Antibody mutations against DNA polymerase subunit beta

The starting design is an antibody Fv that sits across a largely helical face of DNA polymerase subunit beta from Rhodoferax sp. All structures and outcomes here are computed, not measured.

Target: MHTSLVSQLPDISALCEKYGAAHLELFGSATGAEFNPDSSDFDFLVELDTQIPGSRAKRWTELADALEQLLGRHVDLVNPCYIRNPYFLQAVNNSRTLIYDRQNTKAAG

Starting design: VH: EVQLQQSGPELVKPGASVKMSCKASGYNFNRGPMNWVKQSHGKSLEWIGRILPATGLEFYNQKFKGKATLTVDKSSRTAHMELRSLTSADSALYFCVRILYNGDNPTEYWGQGTTVTVSS VL: DILLTQSPAILSVSPGERVSFSCRASQSVLKVLHWYQQRTNGSPRLVIKYASTLDSGIPSRFSGSGSGTDFTLSINSVESEDIADYYCQQVLSYPYTFGGGTKLEIK

Structure prediction before any mutation:
């Protein structure tokens, strides 16, 4: 995980609380040596809290936008429940790193 | 060119409030946090808190909760800090600090500082 | 809160000498520590970010090292323009905290 991302974990957690995310994980190139600082996006697995009333689609979009403004890079959010391709799922599982969990307010590095 | 222009010096009486400004230019105002820092006696530095301009989301150092209030005005690209119930301990130099993240290479910009003098 | 202790309070050196500034954290801050320079009547200026990365526009005579709790800022050949106060800051966890500073003087 990038050192600058580690320093932003408190703010990422605050955004997750604001938009009602239950779980957030980083995956893909931002988790390791393949990160290209000039062009790499941040990819996150997101599970939104289903007990919060209102539009989950709006919360999803707003969380993505807020993360982009904070991190200064394009952000892709992926719902792990909708991953169907087994090769993509395996690649995701090989790199996924916990960032925020509502039941555990300490972020994993 | 990124610039942060802070409002001028303030001379205020104990018990009053003061609201200072930090006008930003040369970048997308919504990107990254705006931090505020107090410098006492010309050397002691204390982090007051930060606000995320895109969302208005604030975080305060516990020491400054109830003392400082951070706000942003996106239309004027200006961040504000209000200090209330002023005492002589609040006399200091106050900086706004902008952090723009780009992967592993954050860039920081500091305002010139606003001096607050609390005198009886 | 994570306490940062800087030592010594004052470094007095001749031009061209190598100088080192120490910052010690009360608990590990990984490499998430910045170094700042503040000249008289100026704003702090970022010199070293994340323990060892030189900020843009900072002369190569500046360097940083360390991880965990012990950090060092070094100037390998001090010049008169380097006269300033130097501060470390941890940016790992809120509240962010600064060291008490080290003043660099010319003999």
């Amino acid at each position: 995980m990038h050192t600058s991302l580690v320093s932003q974990l408190p703010d990422i957690s605050a955004l997750c609380e604001k938009y009602g995310a239950a779980h957030l994980e980083l995956f893909g190139s931002a988790t390791g040596a393949e990160f290209n600082p000039d062009s790499s996006d941040f990819d996150f697995l997101v599970e939104l809290d289903t007990q919060i009333p209102g539009s989950r689609a709006k919360r999803w979009t707003e969380l993505a936008d807020a993360l982009e403004q904070l991190l200064g890079r394009h952000v892709d959010l992926v719902n792990p429940c909708y991953i169907r391709n087994p090769y993509f799922l395996q690649a995701v599982n090989n790199s996924r790193t916990l960032i925020y969990d509502r039941q555990n307010t300490k972020a994993a590095g | 060119e990124v610039q942060l222009q802070q409002s001028g010096p303030e001379l205020v009486k104990p018990g009053a409030s003061v609201k200072m400004s930090c006008k930003a230019s040369g970048y997308n105002f919504n990107r990254g946090p705006m931090n505020w820092v107090k410098q006492s006696h010309g050397k002691s530095l204390e982090w007051i808190g930060r606000i995320l301009p895109a969302t208005g989301l604030e975080f305060y150092n516990q020491k400054f909760k109830g003392k400082a209030t951070l706000t942003v005005d996106k239309s004027s690209r200006t961040a504000h800090m209000e200090l209330r119930s002023l005492t002589s301990a609040d006399s200091a130099l106050y900086f706004c600090v902008r952090i723009l993240y780009n992967g592993d290479n954050p860039t920081e910009y500091w305002g010139q500082g606003t001096t607050v003098t609390v005198s009886s | 809160d994570i306490l940062l202790t800087q030592s010594p309070a004052i470094l007095s050196v001749s031009p061209g000498e190598r100088v080192s500034f120490s910052c010690r954290a009360s608990q590990s801050v990984l490499k998430v520590l910045h170094w700042y320079q503040q000249r008289t009547n100026g704003s702090p200026r970022l010199v070293i970010k994340y323990a060892s990365t030189l900020d843009s526009g900072i002369p190569s005579r500046f360097s940083g090292s360390g991880s965990g709790t012990d950090f060092t800022l070094s100037i390998n050949s001090v010049e008169s323009e380097d006269i300033a106060d130097y501060y470390c800051q941890q940016v790992l966890s809120y509240p962010y905290t600064f060291g008490g500073g080290t003043k660099l003087e010319i003999k």

Numbering is sequential along each chain. Binder residues carry VH or VL; all others belong to the target.

In CDR-H2, VH Arg50 forms a salt bridge with Asp11, while VH Leu52, VH Thr55 and VH Leu57 cover the helix from Asp11 to Tyr19. CDR-H1 bonds to the backbone of Gln69, and CDR-H3 reaches His2, Ser4, Gln8, Leu71 and Arg73. VL tyrosines hydrogen-bond to Ser7 and Asp11. Each step mutates the baseline, the best design so far, and is compared with it.

1. What follows from phenylalanine in place of both VH Tyr101 and VH Gly103, with lysine in place of VL Tyr50? Prediction: binding is greatly reduced. VH Tyr101 lies against Gln8 and Leu71 in the baseline, VH Gly103 bonds to Ser4, and VL Tyr50 bonds to Ser7. The variant cannot be placed reliably, so contacts cannot identify the cause.

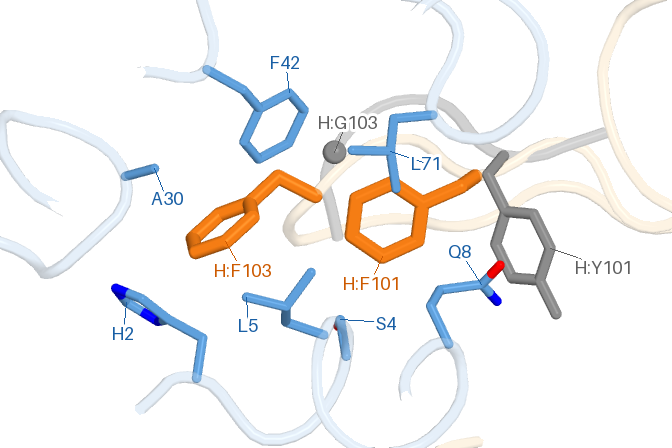
Phenylalanines in place of VH Tyr101 and VH Gly103 near Ser4, Gln8 and Leu71, with old side chains gray, new ones orange and target residues blue. Here and below, any dashes link polar atoms that lie close in one sampled model; some don't hold up in repeat predictions, and the text doesn't count them.

2. How does the design fare with glutamate in place of VH Thr55, tryptophan in place of VH Tyr101 and glutamine in place of VL Tyr50? Prediction: binding is reduced. VH Glu55 adds contact with Leu15 and a backbone hydrogen bond to Lys18. However, VH Trp101 leaves Gln8 and Leu71 for Ser4, VL Gln50 keeps only Thr3, and CDR-H3 loses its bonds to Ser4 and Arg73. These losses probably outweigh the gains.

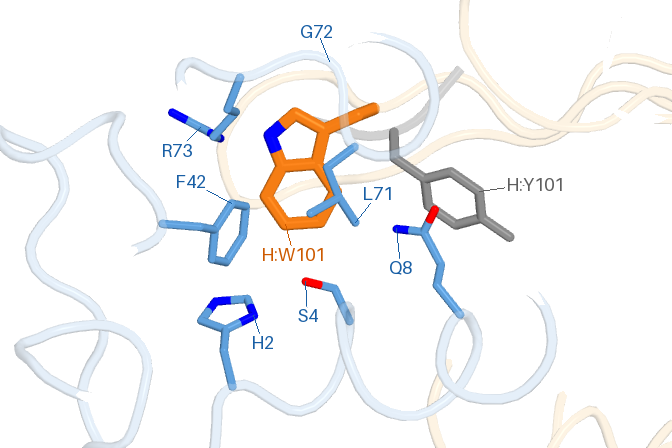
Tryptophan in place of VH Tyr101, with Ser4, Gln8 and Leu71.

3. What about alanine in place of VH Leu52 and phenylalanine in place of VH Leu57? Prediction: binding is sharply reduced. The two leucines cover Asp11, Ala14, Leu15 and Lys18. Shrinking one and enlarging the other may spoil that fit, though there is no dependable pose to check.

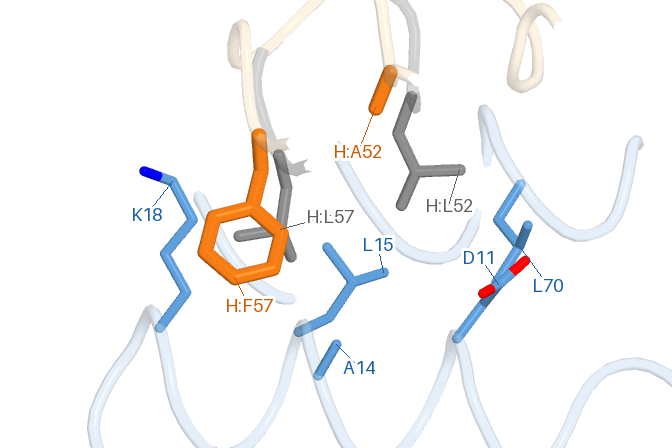
Alanine in place of VH Leu52 and phenylalanine in place of VH Leu57, overlaid on the earlier pose near Asp11, Leu15 and Lys18.

4. What comes of serine in place of VH Asn28 and leucine in place of VH Asp104? Prediction: binding is improved, and both mutations enter the baseline. The aspartate meets only His2, whereas VH Leu104 also reaches Ser4, Leu5, Phe35 and Phe42, and its backbone bonds to Ser4. Covering this hydrophobic patch plausibly outweighs the bonds lost from VH Gly103 to Ser4 and VL Tyr96 to Ser7. VH position 28 only grazes Gln69 either way.

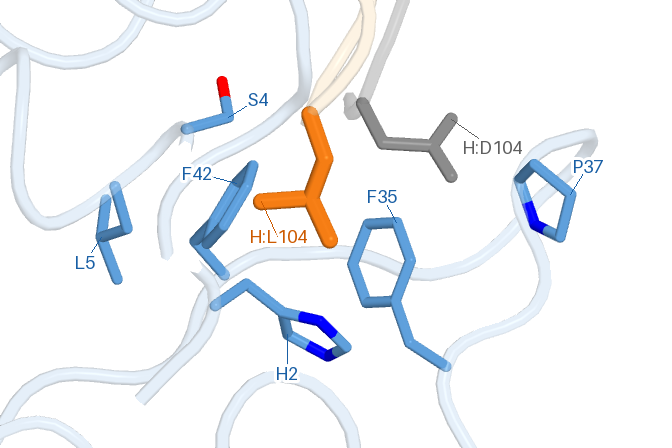
Leucine in place of VH Asp104, with Leu5, Phe35 and Phe42.

5. What happens with tyrosine in place of VH Asn30, proline in place of VH Gly103 and valine in place of VH Leu104? Prediction: binding is greatly reduced. VH Pro103 reaches Phe35 and Phe42 but lacks glycine's backbone bond with Leu71, and the shorter VH Val104 meets only Pro37. Proline's rigidity may reshape the loop. VH position 30 remains peripheral.

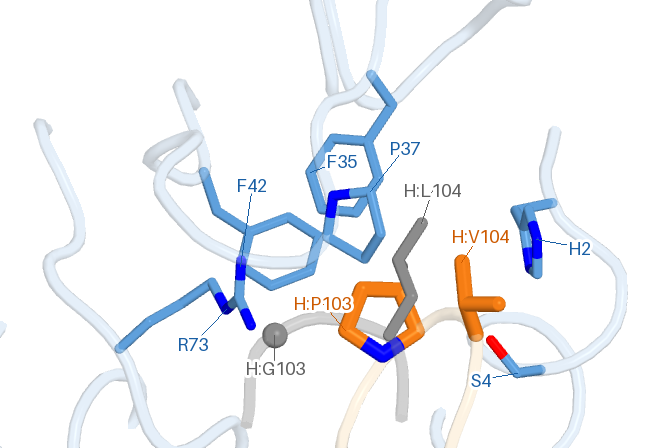
Proline in place of VH Gly103 and valine in place of VH Leu104 near Phe35, Pro37 and Phe42, with the old binder overlaid on the new pose.

6. What do aspartate in place of VH Leu104 and tyrosine in place of VL Leu92 do? Prediction: the pair leaves binding reduced. VH Asp104 bonds to His2 and touches Pro37 but gives up Leu5, Phe35 and Phe42, which presumably suit a charged group poorly. Closer contact between VL Tyr92 and Val6 does not make up the difference.

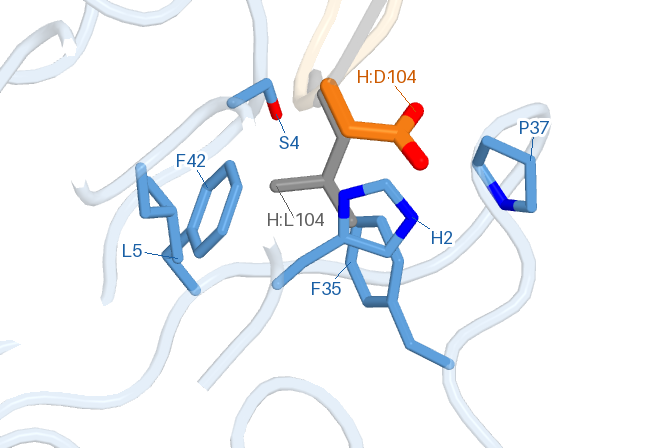
Aspartate in place of VH Leu104, with His2, Phe35 and Pro37.

7. How about tyrosine in place of VH Gly103, aspartate in place of VH Leu104 and alanine in place of VL Val32? Prediction: binding is essentially unchanged, so the baseline stays. VH Asp104 keeps only His2, and VL Ala32 loses Ser7. VH Tyr103 now covers His2, Phe35 and Phe42, suggesting that a neighboring ring can stand in for the leucine.

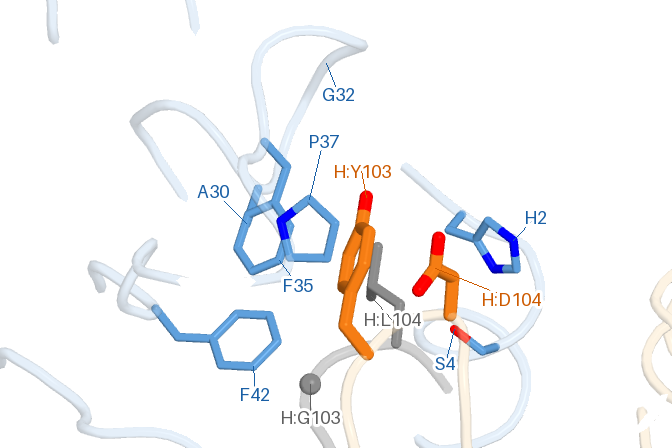
Tyrosine in place of VH Gly103 and aspartate in place of VH Leu104, with His2, Phe35 and Phe42.

8. What results from lysine in place of VH Leu52, tyrosine in place of VH Ala54 and isoleucine in place of VH Gly103? Prediction: binding is much reduced. The Fv adopts a different pose, with VH Lys52 forming salt bridges to Asp65 and Glu68 instead of the leucine's contact with Asp11. The other two positions lose Gln69 and Leu71 and find no lasting partners.

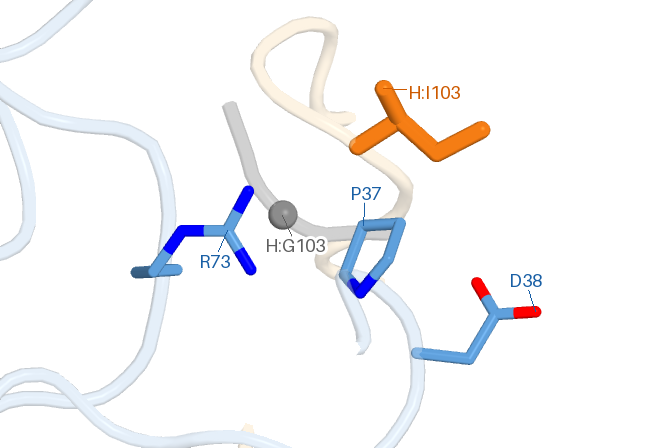
Isoleucine in place of VH Gly103 near Pro37, Asp38 and Arg73, with the old binder overlaid on the new pose.

9. What follows from aspartate in place of VH Gly32, phenylalanine in place of VH Gly103 and valine in place of VH Leu104? Prediction: binding is greatly reduced. In the baseline, the glycines bond to the backbones of Gln69 and Leu71, and the leucine covers the hydrophobic patch. The mutations may disturb these fits, but the variant's pose is too uncertain to tell.

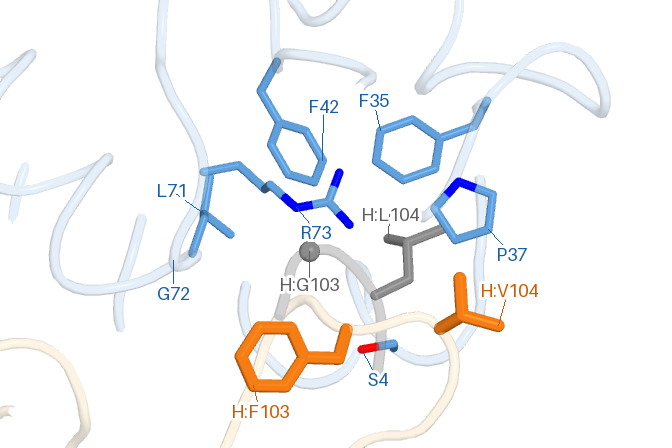
Phenylalanine in place of VH Gly103 and valine in place of VH Leu104, overlaid on the earlier pose near Phe35, Phe42 and Leu71.

10. What about asparagine in place of VH Tyr101 and leucine in place of VH Asn102? Prediction: this step gives sharply reduced binding. VH Asn101 retains Leu71 and hydrogen-bonds to Gln8 and the Leu70 backbone, but nonpolar VH Leu102 loses the bond to Arg73. Contacts elsewhere with Ser4, Ser7 and Tyr19 also slip. The missing ring, the missing bond or both could be responsible.

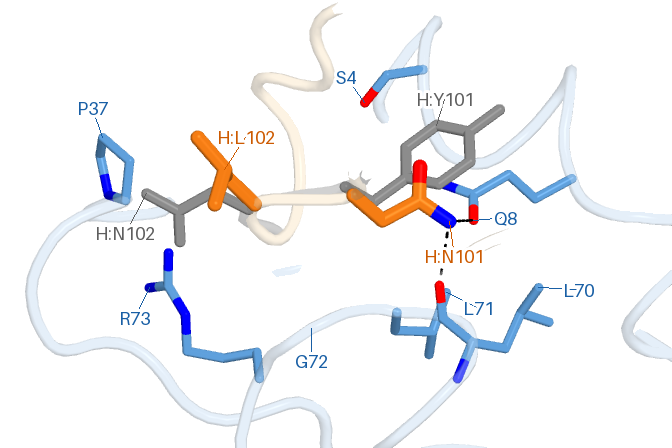
Asparagine in place of VH Tyr101 and leucine in place of VH Asn102, with Gln8, Leu71 and Arg73.

11. What happens with lysine in place of VH Asn102 and proline in place of VL Leu92? Prediction: binding is greatly reduced, and no trustworthy pose emerges. Lysine may repel Arg73, the asparagine's hydrogen-bond partner. VL Leu92 only brushes Val6 and Pro10, but proline could distort its loop.

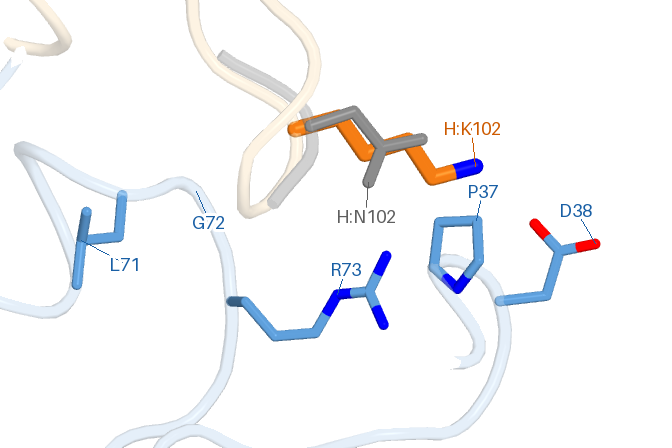
Lysine in place of VH Asn102, with Asp38, Leu71 and Arg73.

12. How does the design fare with threonine in place of VH Asn30 and valine in place of VH Thr55? Prediction: binding is improved, and both are carried forward. VH Thr30 turns a glancing contact with Gln69 into a hydrogen bond. VH Val55 still meets Leu15, Lys18 and Tyr19, where a methyl may suit the largely nonpolar surface better than threonine's hydroxyl. Their contributions cannot be separated.

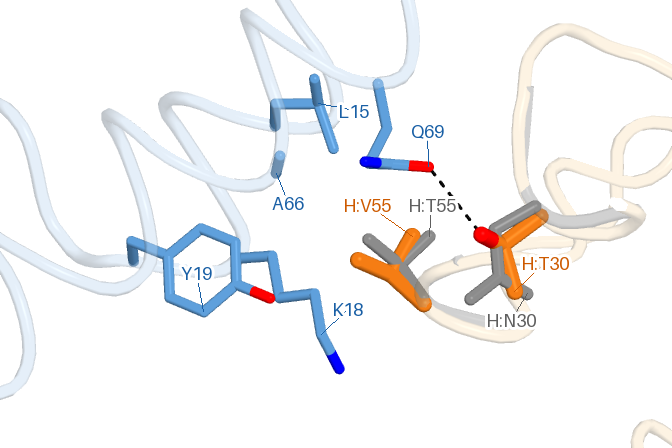
Threonine in place of VH Asn30 and valine in place of VH Thr55, with Leu15, Tyr19 and Gln69.

13. What comes of glutamine in place of VH Arg31, tyrosine in place of VH Arg50 and alanine in place of VL Val32? Prediction: binding is much reduced. VH Arg31 is peripheral, but tyrosine cannot reproduce VH Arg50's salt bridge with Asp11, and alanine offers Thr3, Val6 and Ser7 less surface. Without a reliable pose, these explanations remain tentative.

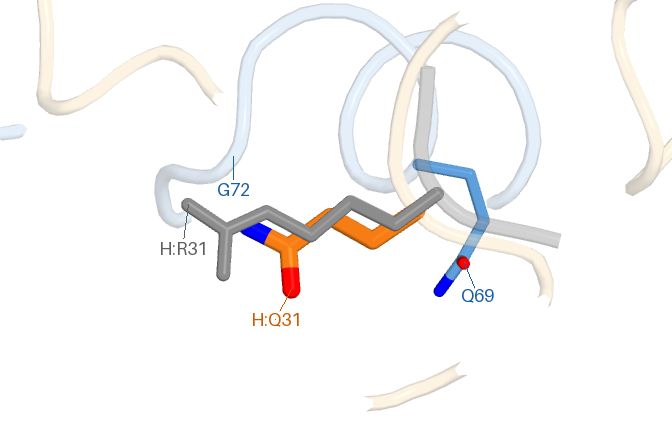
Glutamine in place of VH Arg31, with Gln69 and Gly72.

14. What do threonine in place of VH Ser28 and tyrosine in place of VL Lys31 do? Prediction: together they leave binding greatly reduced. VL Tyr31 rests on Thr3, which lysine hardly reaches, and bonds to its backbone, while VH position 28 still skims Gln69. Both VH Leu104 and VL Tyr50 lose hydrogen bonds to Ser4, apparently a poor exchange.

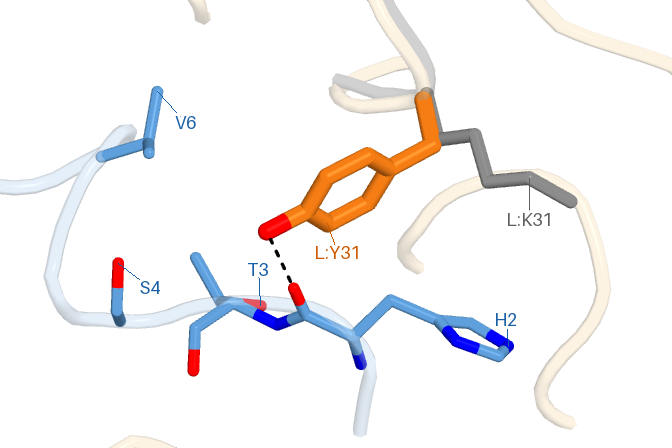
Tyrosine in place of VL Lys31, with Thr3 and Ser4.

15. What results from leucine in place of VH Pro53, isoleucine in place of VH Leu57 and phenylalanine in place of VH Tyr101? Prediction: binding is improved, and all three are kept. VH Ile57 adds Leu15 to its contacts with Ala14 and Lys18. VH Phe101 retains Gln8 and Leu71, so the hydroxyl seems dispensable. VH position 53 has no persistent contact before or after, and no single mutation can be credited.

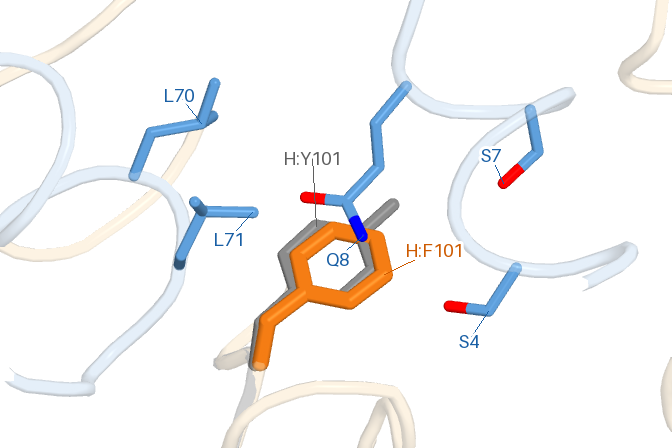
Phenylalanine in place of VH Tyr101, with Gln8, Leu70 and Leu71.

Step 15 gives the best design, with a confidently modelled interface and predicted binding greatly improved over the start. It carries VH Ser28, VH Thr30, VH Leu53, VH Val55, VH Ile57, VH Phe101 and VH Leu104, with VL unaltered.

Final design: VH: EVQLQQSGPELVKPGASVKMSCKASGYSFTRGPMNWVKQSHGKSLEWIGRILLAVGIEFYNQKFKGKATLTVDKSSRTAHMELRSLTSADSALYFCVRILFNGLNPTEYWGQGTTVTVSS VL: DILLTQSPAILSVSPGERVSFSCRASQSVLKVLHWYQQRTNGSPRLVIKYASTLDSGIPSRFSGSGSGTDFTLSINSVESEDIADYYCQQVLSYPYTFGGGTKLEIK

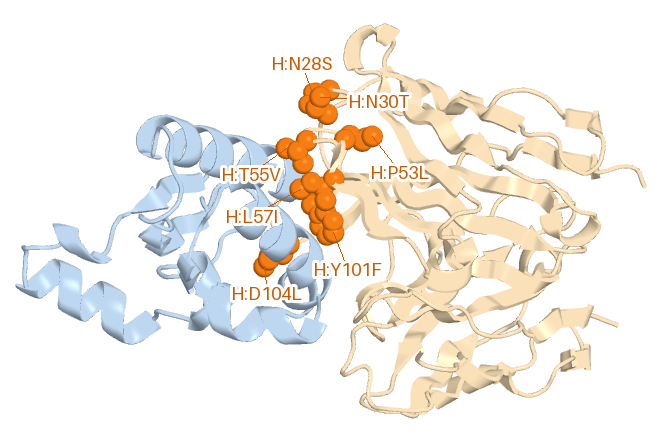
The final complex, with the target pale blue, the binder pale orange and side chains that differ from the start as orange spheres.

The predictions favor nonpolar cover on two target patches: leucine at VH 104 against Leu5, Phe35 and Phe42, and aliphatic side chains at VH 52, 55 and 57 around Leu15. They also favor a six-membered aromatic ring at VH 101 against Gln8 and Leu71. The preferred polar anchors are VH Arg50 and VL Tyr94 to Asp11, VH Asn102 to Arg73, VH Thr30 and VH Gly32 to Gln69, and VL Tyr50 to Ser7.

They disfavor uncovering the two target phenylalanines, replacing those anchors, or trading bonds to Ser4 for contact with Thr3. Glycine looks safest at VH 103, although tyrosine is tolerated in one combination. Because every step combines mutations, these preferences for individual positions remain inferences.